Side-chain swaps in an antibody against an ATP synthase subunit

The target is the ATP synthase F1 complex delta/epsilon subunit N-terminal domain-containing protein from unclassified Candidatus Omnitrophota: MPIINIISIHKVIYKGRAESIILPGDTGVFEVMAFHKNIMSRLLRGNIEVDGTHFPIARGVVKVEGNTVTAVVEEE

Starting antibody Fv, with heavy (HC) and light (LC) chains each numbered sequentially: VH: QVQLVQSGAEVKKTGSSVKVSCKASGYPLTLSNVHWVRQAPGQALEWMGHFRRFEGTAKYNDKFKGRVTLTVDRSMSTAYMELSSLRSEDTAMYYCKTTAGNDEYWGQGTMVTVSS VL: DIVMTQSPDSLAVSLGERATINCKSSQSLLASDNDLDMLTWYQQKPGQPPKLLIYWADMRASGVPDRFSGSGSGTDFTLTISSLQAEDVAVYYCQNDLGNPKTFGQGTKVEIK

Modelled complex:
Amino acid sequence: MPIINIISIHKVIYKGRAESIILPGDTGVFEVMAFHKNIMSRLLRGNIEVDGTHFPIARGVVKVEGNTVTAVVEEE
Amino acid sequence: QVQLVQSGAEVKKTGSSVKVSCKASGYPLTLSNVHWVRQAPGQALEWMGHFRRFEGTAKYNDKFKGRVTLTVDRSMSTAYMELSSLRSEDTAMYYCKTTAGNDEYWGQGTMVTVSS
Amino acid sequence: DIVMTQSPDSLAVSLGERATINCKSSQSLLASDNDLDMLTWYQQKPGQPPKLLIYWADMRASGVPDRFSGSGSGTDFTLTISSLQAEDVAVYYCQNDLGNPKTFGQGTKVEIK
């Protein structure tokens, strides 16, 4: 399972495991699961979904490296 | 609270099929992947496969590929596992499971008994 | 398929004593990108579904008492119950959480001596 870190300038919003992470990317909504290819993407206004739990964001950046997903975001 | 409620026990003949339902309350199944695990009486747990919510497709344990079909009805927040060409060794408790971050939710189990 | 082998198959332990369960995988469960061992432990009581105890080899799930601990890495893992309680009588399973299929160990039955 991937590890997801959702971070803002103020706090860690979420840190833990997830089977499925759905991200509002600048080229479309995409899913990260275990062993997703390494990417970096801009995040648009929308929700990061961590196994169905919604984390609303205004914008951000995500890095996927191996089984670690790190999103640096501005909250709504 | 999240609950997964499965359909009732089934008694089936060899060569027939069974379809087990798994309905979520308090959490839409359309928001996560659903896994199916079985356990024959007195035996270990055996992973059957999962339905991938985002892709809308299933991945199967090769042991069961060709006999197992996993689906999700989004409007009813219900997952289904269908096992065809039943054999006596398919007699088992069948569980649905979903992961929600650091938590896991399991259905109560559905006993399927296969007899000739 | 990754084969998961537990030992012993059954274990009798006096109340308040330590129970130790071993699990071996046929392949390393270490995910190199994040240095996490993708090994999960479940507890199953009669007539109930499995309950998540430990994930990532050593992280206790929510609501799991401190007497449960996981250790090990790579191919060799251990579940320890430091002071066995009556409610800990169950079958314990390890699971490969690295690859598909997500294979389980054969289980270890823990009883009060």

Every structure and outcome here comes from comparing computed models, not from measurement.

1. Is HC Leu31→Arg + HC Arg53→Tyr + LC Asn34→Ser predicted to strengthen binding? The original residues respectively hydrogen-bond to target Gly52 through the backbone, salt-bridge Glu49 and touch Ile3. Result: No, it appears comparable, so the start remains the working design. HC Arg31 takes over the Glu49 bridge, probably offsetting its loss at HC 53.

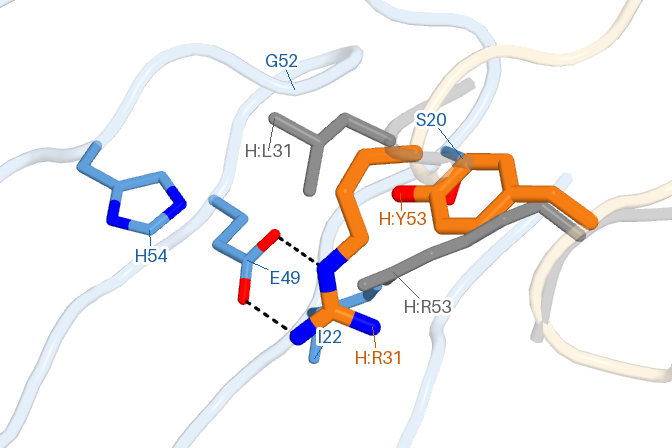
HC Leu31→Arg + HC Arg53→Tyr near target Glu49 and Gly52, with old side chains gray, new ones orange and target residues blue. Here and below, any dashes link polar atoms that lie close in one sampled model; the description keeps to bonds found in a majority of the models.

2. Does HC Ser32→Arg + HC Asp103→Ser + LC Tyr55→Phe improve, impair or maintain binding? The serine grazes target Asp51, the aspartate grazes Arg17, and the framework tyrosine rests against Arg17. Result: It likely impairs predicted binding. HC Arg32 pairs with target Glu19, but the antibody shifts and loses its bridges to Glu31 and Glu49, apparently a poor trade.

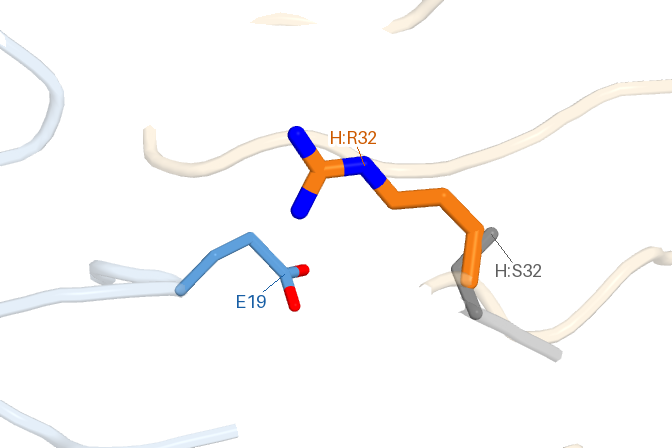
HC Ser32→Arg near target Glu19, with the old binder laid onto the new pose.

3. Would HC Arg52→Glu + LC Asp33→Ala bind better or worse? The arginine salt-bridges target Glu31 and touches Met33; the aspartate meets Gly66. Result: Far worse in prediction, with no reliable placement. Repulsion between the new glutamate and target Glu31 is plausible, though neither swap is tested alone.

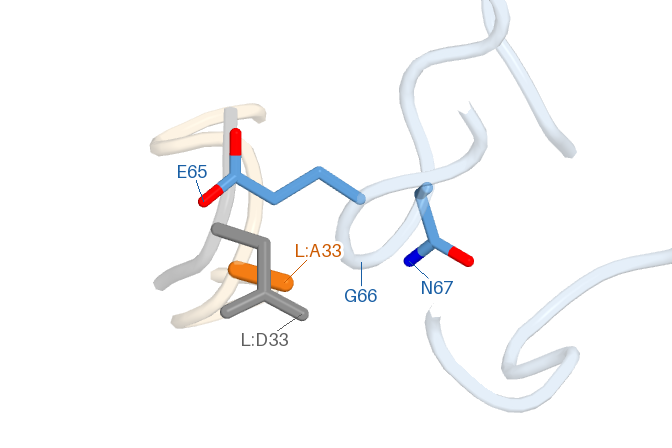
LC Asp33→Ala near target Glu65, Gly66 and Asn67, overlaid on the earlier pose.

4. Does HC Thr99→Tyr + LC Asp33→Ser + LC Asn34→Ser tighten or loosen the modelled complex? These positions touch target Met1, Gly66 and Ile3, respectively. Result: It tightens greatly, and this becomes the working design. In CDR-H3, HC Tyr99 spans target Met1, Arg17 and Glu19; in CDR-L1, LC Ser33 hydrogen-bonds to the target's Asn67 backbone, while LC Ser34 makes little contact. Broader packing and the new bond may both contribute.

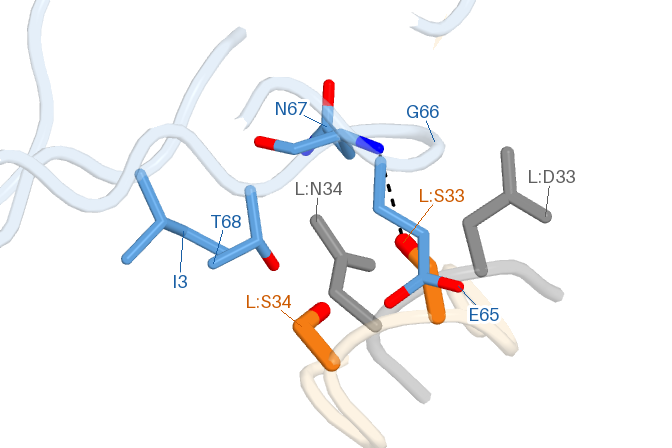
LC Asp33→Ser + LC Asn34→Ser near target Ile3, Gly66, Asn67 and Thr68.

5. Would ordering HC Phe54→Ile + HC Gly101→Thr give a better binder? The phenylalanine covers target Ile22, Val29, Phe30 and Glu31; the glycine backbone hydrogen-bonds to Arg17 and Asp51. Result: No, a far worse one is predicted, with its position uncertain. Isoleucine may cover the patch poorly, and threonine may crowd the loop.

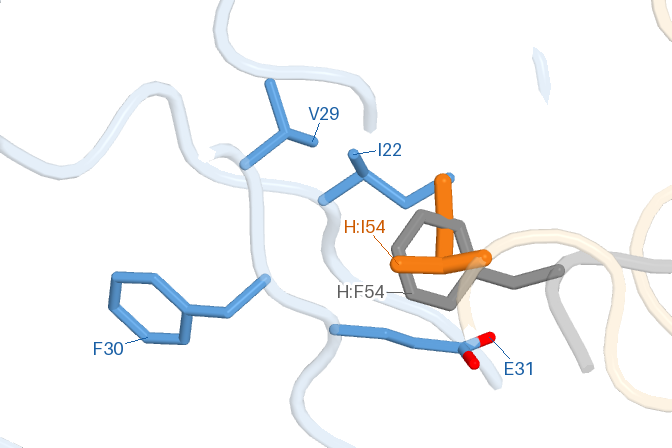
HC Phe54→Ile near target Ile22, Val29, Phe30 and Glu31.

6. Is HC Asn102→Ala + LC Tyr55→Arg predicted to bind more strongly? The asparagine hydrogen-bonds to the backbone of target Arg17, a residue the tyrosine also touches. Result: No, it appears far weaker and does not dock convincingly. Alanine cannot make that side-chain bond, and the new arginine may repel target Arg17.

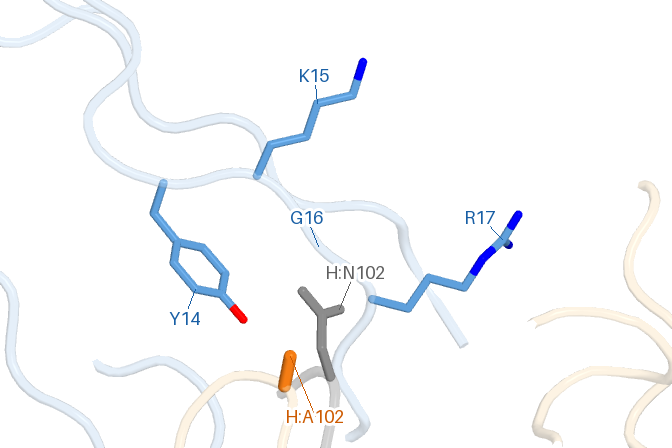
HC Asn102→Ala near target Tyr14 through Arg17.

7. Does HC Tyr99→Ser + LC Ser33→Ala improve, impair or maintain binding? The tyrosine spans target Met1, Arg17 and Glu19; the serine engages Gly66 and Asn67. Result: It likely impairs predicted binding severely. Both replacements only brush the target, and hydrogen bonds from HC His50 and HC Gly101 disappear. This suggests that the pair matters, without separating their contributions.

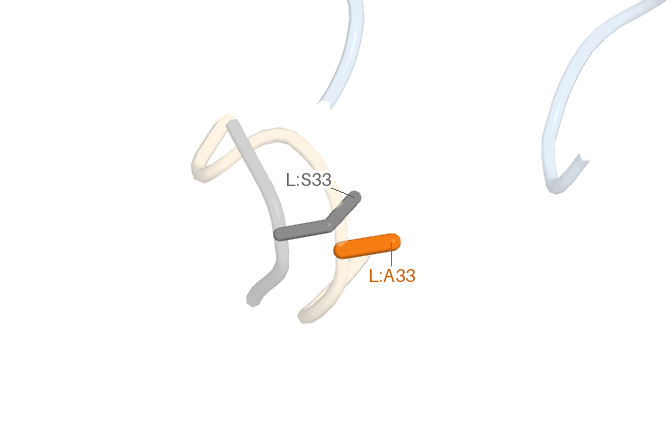
LC Ser33→Ala, with the old binder laid onto the new pose.

8. Would HC Tyr99→Glu + HC Gly101→His + HC Asn102→Ser bind better or worse? All three CDR-H3 residues currently engage target Arg17, among other partners. Result: Far worse than the working design in prediction, with no trustworthy arrangement. Glutamate puts negative charge near target Glu19, and histidine may not fit where glycine does.

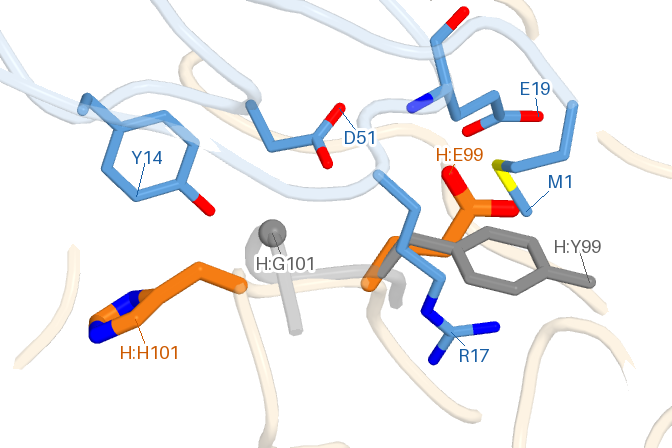
HC Tyr99→Glu + HC Gly101→His near target Arg17, Glu19 and Asp51, overlaid on the earlier pose.

9. Does HC Phe54→Trp + LC Tyr55→Arg tighten or loosen the modelled complex? The phenylalanine sits on the target's Ile22 patch, the tyrosine against Arg17. Result: It loosens greatly, leaving the geometry uncertain. Tryptophan may be too bulky, but the arginine shared with step 6 could explain the loss by itself.

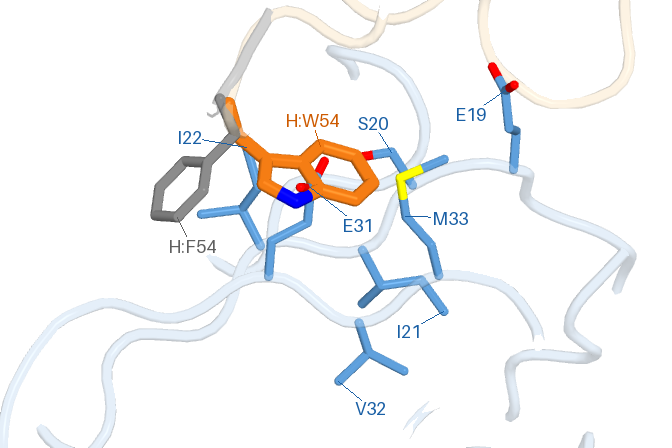
HC Phe54→Trp near target Ile22, Glu31 and Met33, overlaid on the earlier pose.

10. Would ordering HC Ala100→His + LC Asp97→Trp give a better binder? The alanine grazes target Asp51; the CDR-L3 aspartate holds Met1 and salt-bridges Arg17. Result: No, a far worse one is predicted. LC Trp97 touches target Met1 and Glu19, while the histidine adds little. Losing the bridge and nearby hydrogen bonds to target Glu19 and Arg17 probably outweighs the added packing.

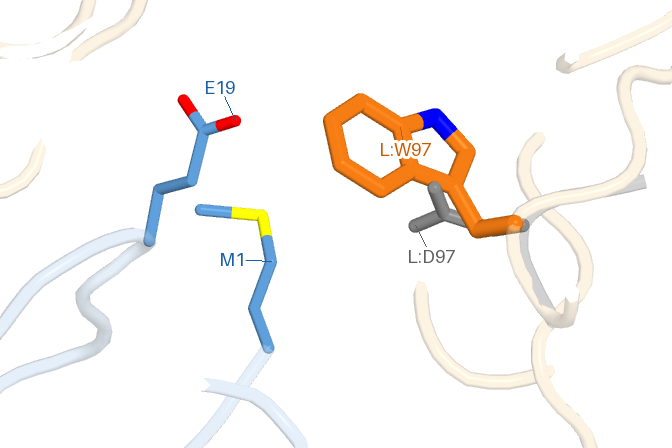
LC Asp97→Trp near target Met1 and Glu19, with the old binder laid onto the new pose.

11. Is HC Phe54→Tyr + LC Leu36→Ser predicted to bind more strongly? The phenylalanine covers the target's Ile22 patch, and the leucine meets Ile3. Result: No, it appears weaker. The tyrosine keeps target Ile22 and Glu31 but loses Val29 and Phe30, and the serine scarcely reaches Ile3. Reduced nonpolar packing at either site could be responsible.

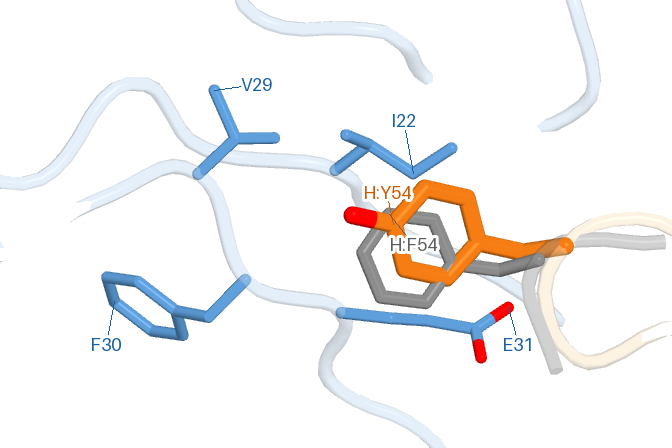
HC Phe54→Tyr near target Ile22, Val29, Phe30 and Glu31.

12. Does HC Phe54→Lys + LC Thr40→Tyr improve, impair or maintain binding? The phenylalanine occupies that same patch, while the threonine skims target Arg17. Result: It likely impairs predicted binding severely, and no dependable complex emerges. Lysine may suit the largely nonpolar patch poorly, and tyrosine may crowd target Arg17.

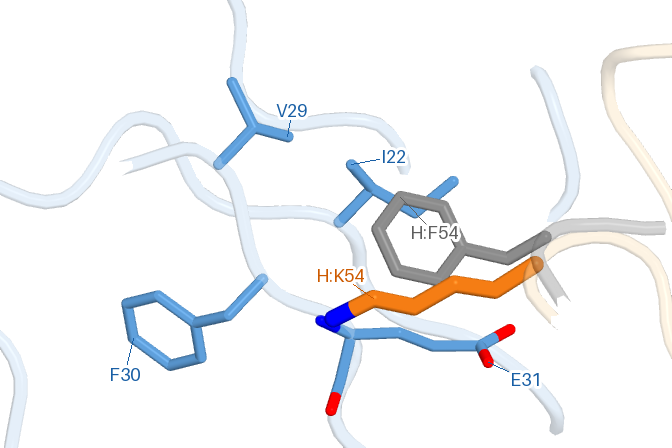
HC Phe54→Lys near target Ile22, Val29, Phe30 and Glu31, overlaid on the earlier pose.

13. Would HC Leu29→Ile + LC Ala31→Asp bind better or worse? The leucine has no consistent target partner; the alanine touches target Asn67. Result: Better in prediction, and both swaps join the working design. LC Asp31 hydrogen-bonds to target Asn67, LC Ser33 gains a backbone bond to target Thr68, and LC Leu98 regains target Phe35. The richer polar network probably helps, though HC Ile29, still without a partner, could act indirectly.

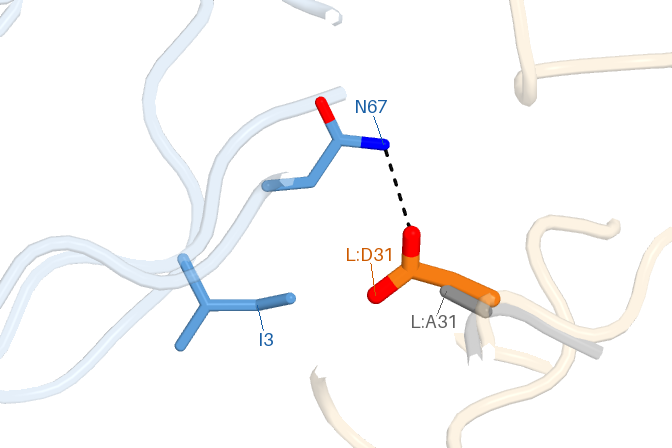
LC Ala31→Asp near target Ile3 and Asn67.

14. Does HC Tyr99→Arg + LC Tyr55→Met tighten or loosen the modelled complex? Both tyrosines lie against target Arg17. Result: It loosens greatly, with no clear docking position. Removing the rings and adding positive charge beside target Arg17 may both hurt.

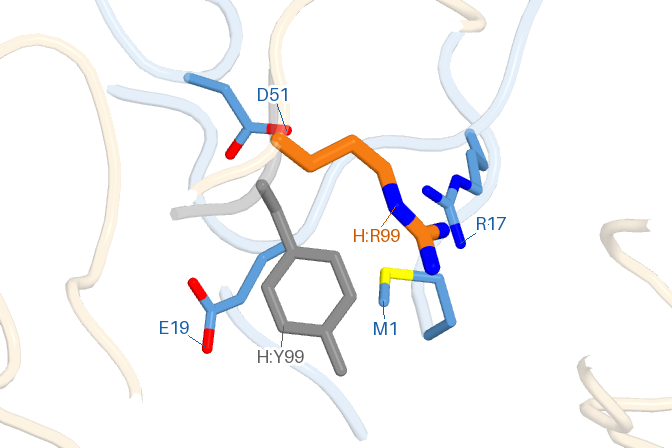
HC Tyr99→Arg near target Met1, Arg17 and Glu19, overlaid on the earlier pose.

15. Would ordering HC Tyr99→Phe + HC Glu104→Ser + LC Tyr55→Asn give a better binder? All three contact target Arg17, the glutamate through a salt bridge. Result: No, a far worse one is predicted, without a credible placement. Losing charge pairing and packing around target Arg17 could explain this, so phenylalanine itself cannot be judged.

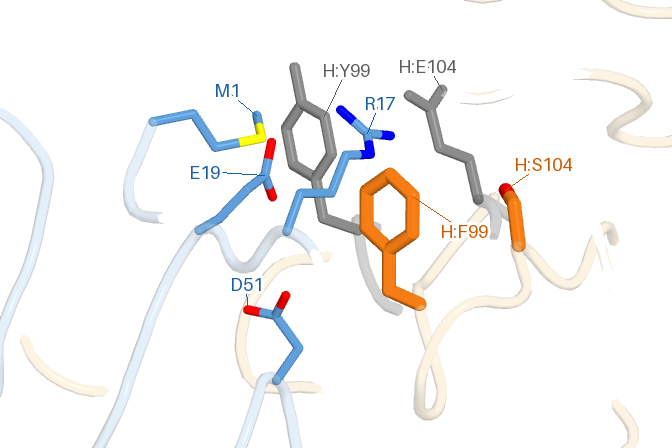
HC Tyr99→Phe + HC Glu104→Ser near target Met1, Arg17, Glu19 and Asp51.

16. Is HC Arg53→Tyr + LC Met38→Gln + LC Asp97→Met predicted to bind more strongly? The arginine bridges to target Glu49, the methionine touches Ile3, and the aspartate holds Met1 and Arg17. Result: No, it appears far weaker, and its orientation is unresolved. Lost charge pairing is a likely cause; unlike in step 1, no new arginine can compensate.

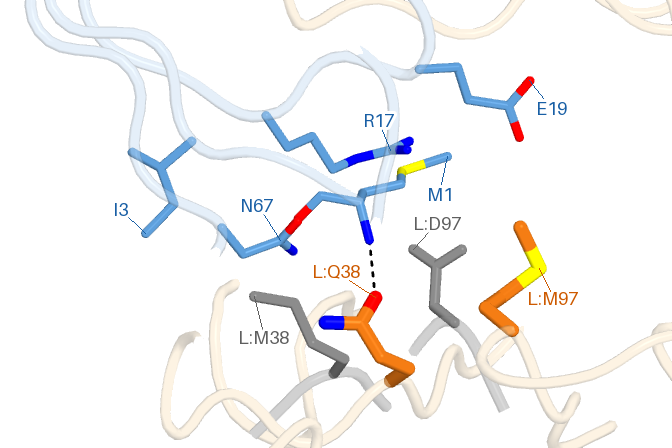
LC Met38→Gln + LC Asp97→Met near target Met1, Ile3 and Arg17.

17. Does HC Ser32→Gln + LC Leu98→Tyr improve, impair or maintain binding? The serine grazes target Asp51; the leucine touches Phe35 and shares a backbone hydrogen bond with Met1. Result: It likely improves predicted binding and becomes the working design. HC Gln32 hydrogen-bonds to the target's Asp51 backbone, while LC Tyr98 keeps target Phe35 but loses the Met1 bond. Glutamine's longer reach and aromatic packing may each help, despite less contact with target Ile3.

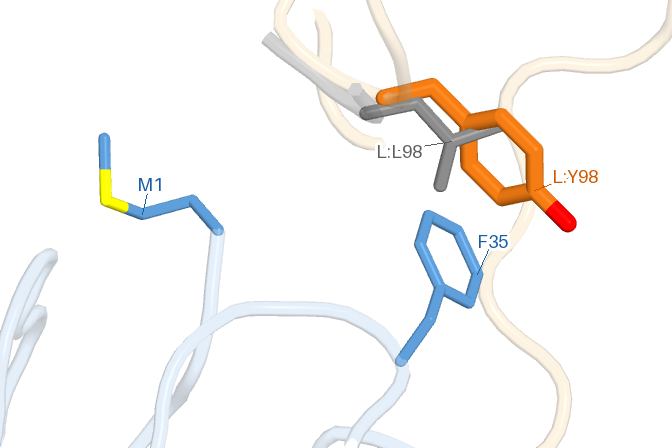
LC Leu98→Tyr near target Met1 and Phe35.

18. Would LC Ser34→Phe + LC Asp97→Met bind better or worse? The serine brushes target Ile3 and Thr68; the aspartate holds Met1 and Arg17. Result: Far worse in prediction, with no reliable fit. Methionine cannot salt-bridge target Arg17, and phenylalanine may crowd CDR-L1.

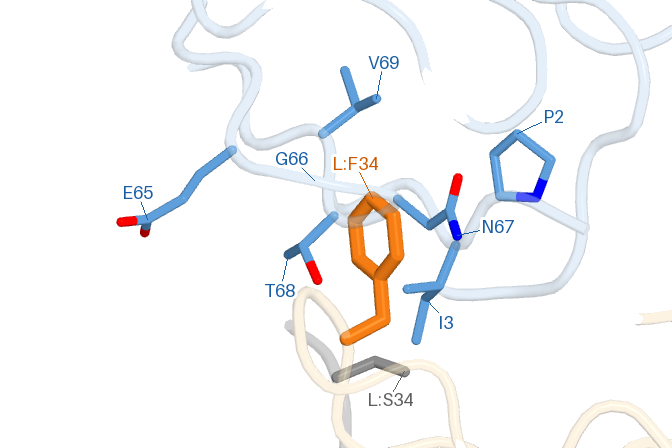
LC Ser34→Phe near target Ile3, Asn67 and Thr68, overlaid on the earlier pose.

The best design carries the swaps from steps 4, 13 and 17 and is predicted to bind far better than the start: VH: QVQLVQSGAEVKKTGSSVKVSCKASGYPITLQNVHWVRQAPGQALEWMGHFRRFEGTAKYNDKFKGRVTLTVDRSMSTAYMELSSLRSEDTAMYYCKTYAGNDEYWGQGTMVTVSS VL: DIVMTQSPDSLAVSLGERATINCKSSQSLLDSSSDLDMLTWYQQKPGQPPKLLIYWADMRASGVPDRFSGSGSGTDFTLTISSLQAEDVAVYYCQNDYGNPKTFGQGTKVEIK

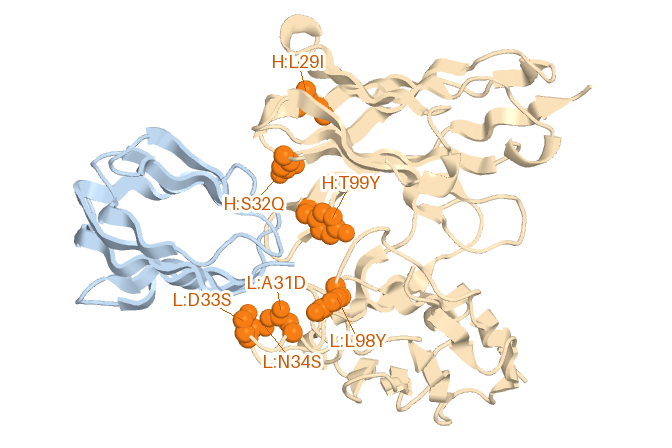
The final complex, with the target pale blue, the binder pale orange and side chains that differ from the start as orange spheres.

The predictions favor surrounding target Arg17 with acids at HC 104 and LC 97, rings at HC 99 and LC 56, and hydrogen bonds from HC Gly101 and HC Asn102. They also favor HC His35 at target Glu19, HC Phe54 on the target's Ile22 patch, and an arginine within reach of target Glu49. Elsewhere, the preferred design uses small polar residues at LC 31 and LC 33 against target Asn67 and Thr68, HC Gln32 against target Asp51, and LC Tyr98 against target Phe35.

The models disfavor variants that add positive charge near target Arg17, enlarge HC Gly101, reverse the charge of HC Arg52, or replace HC Phe54, HC Tyr99, LC Tyr55 or LC Asp97. Because every step combines swaps, each single-position preference remains an inference.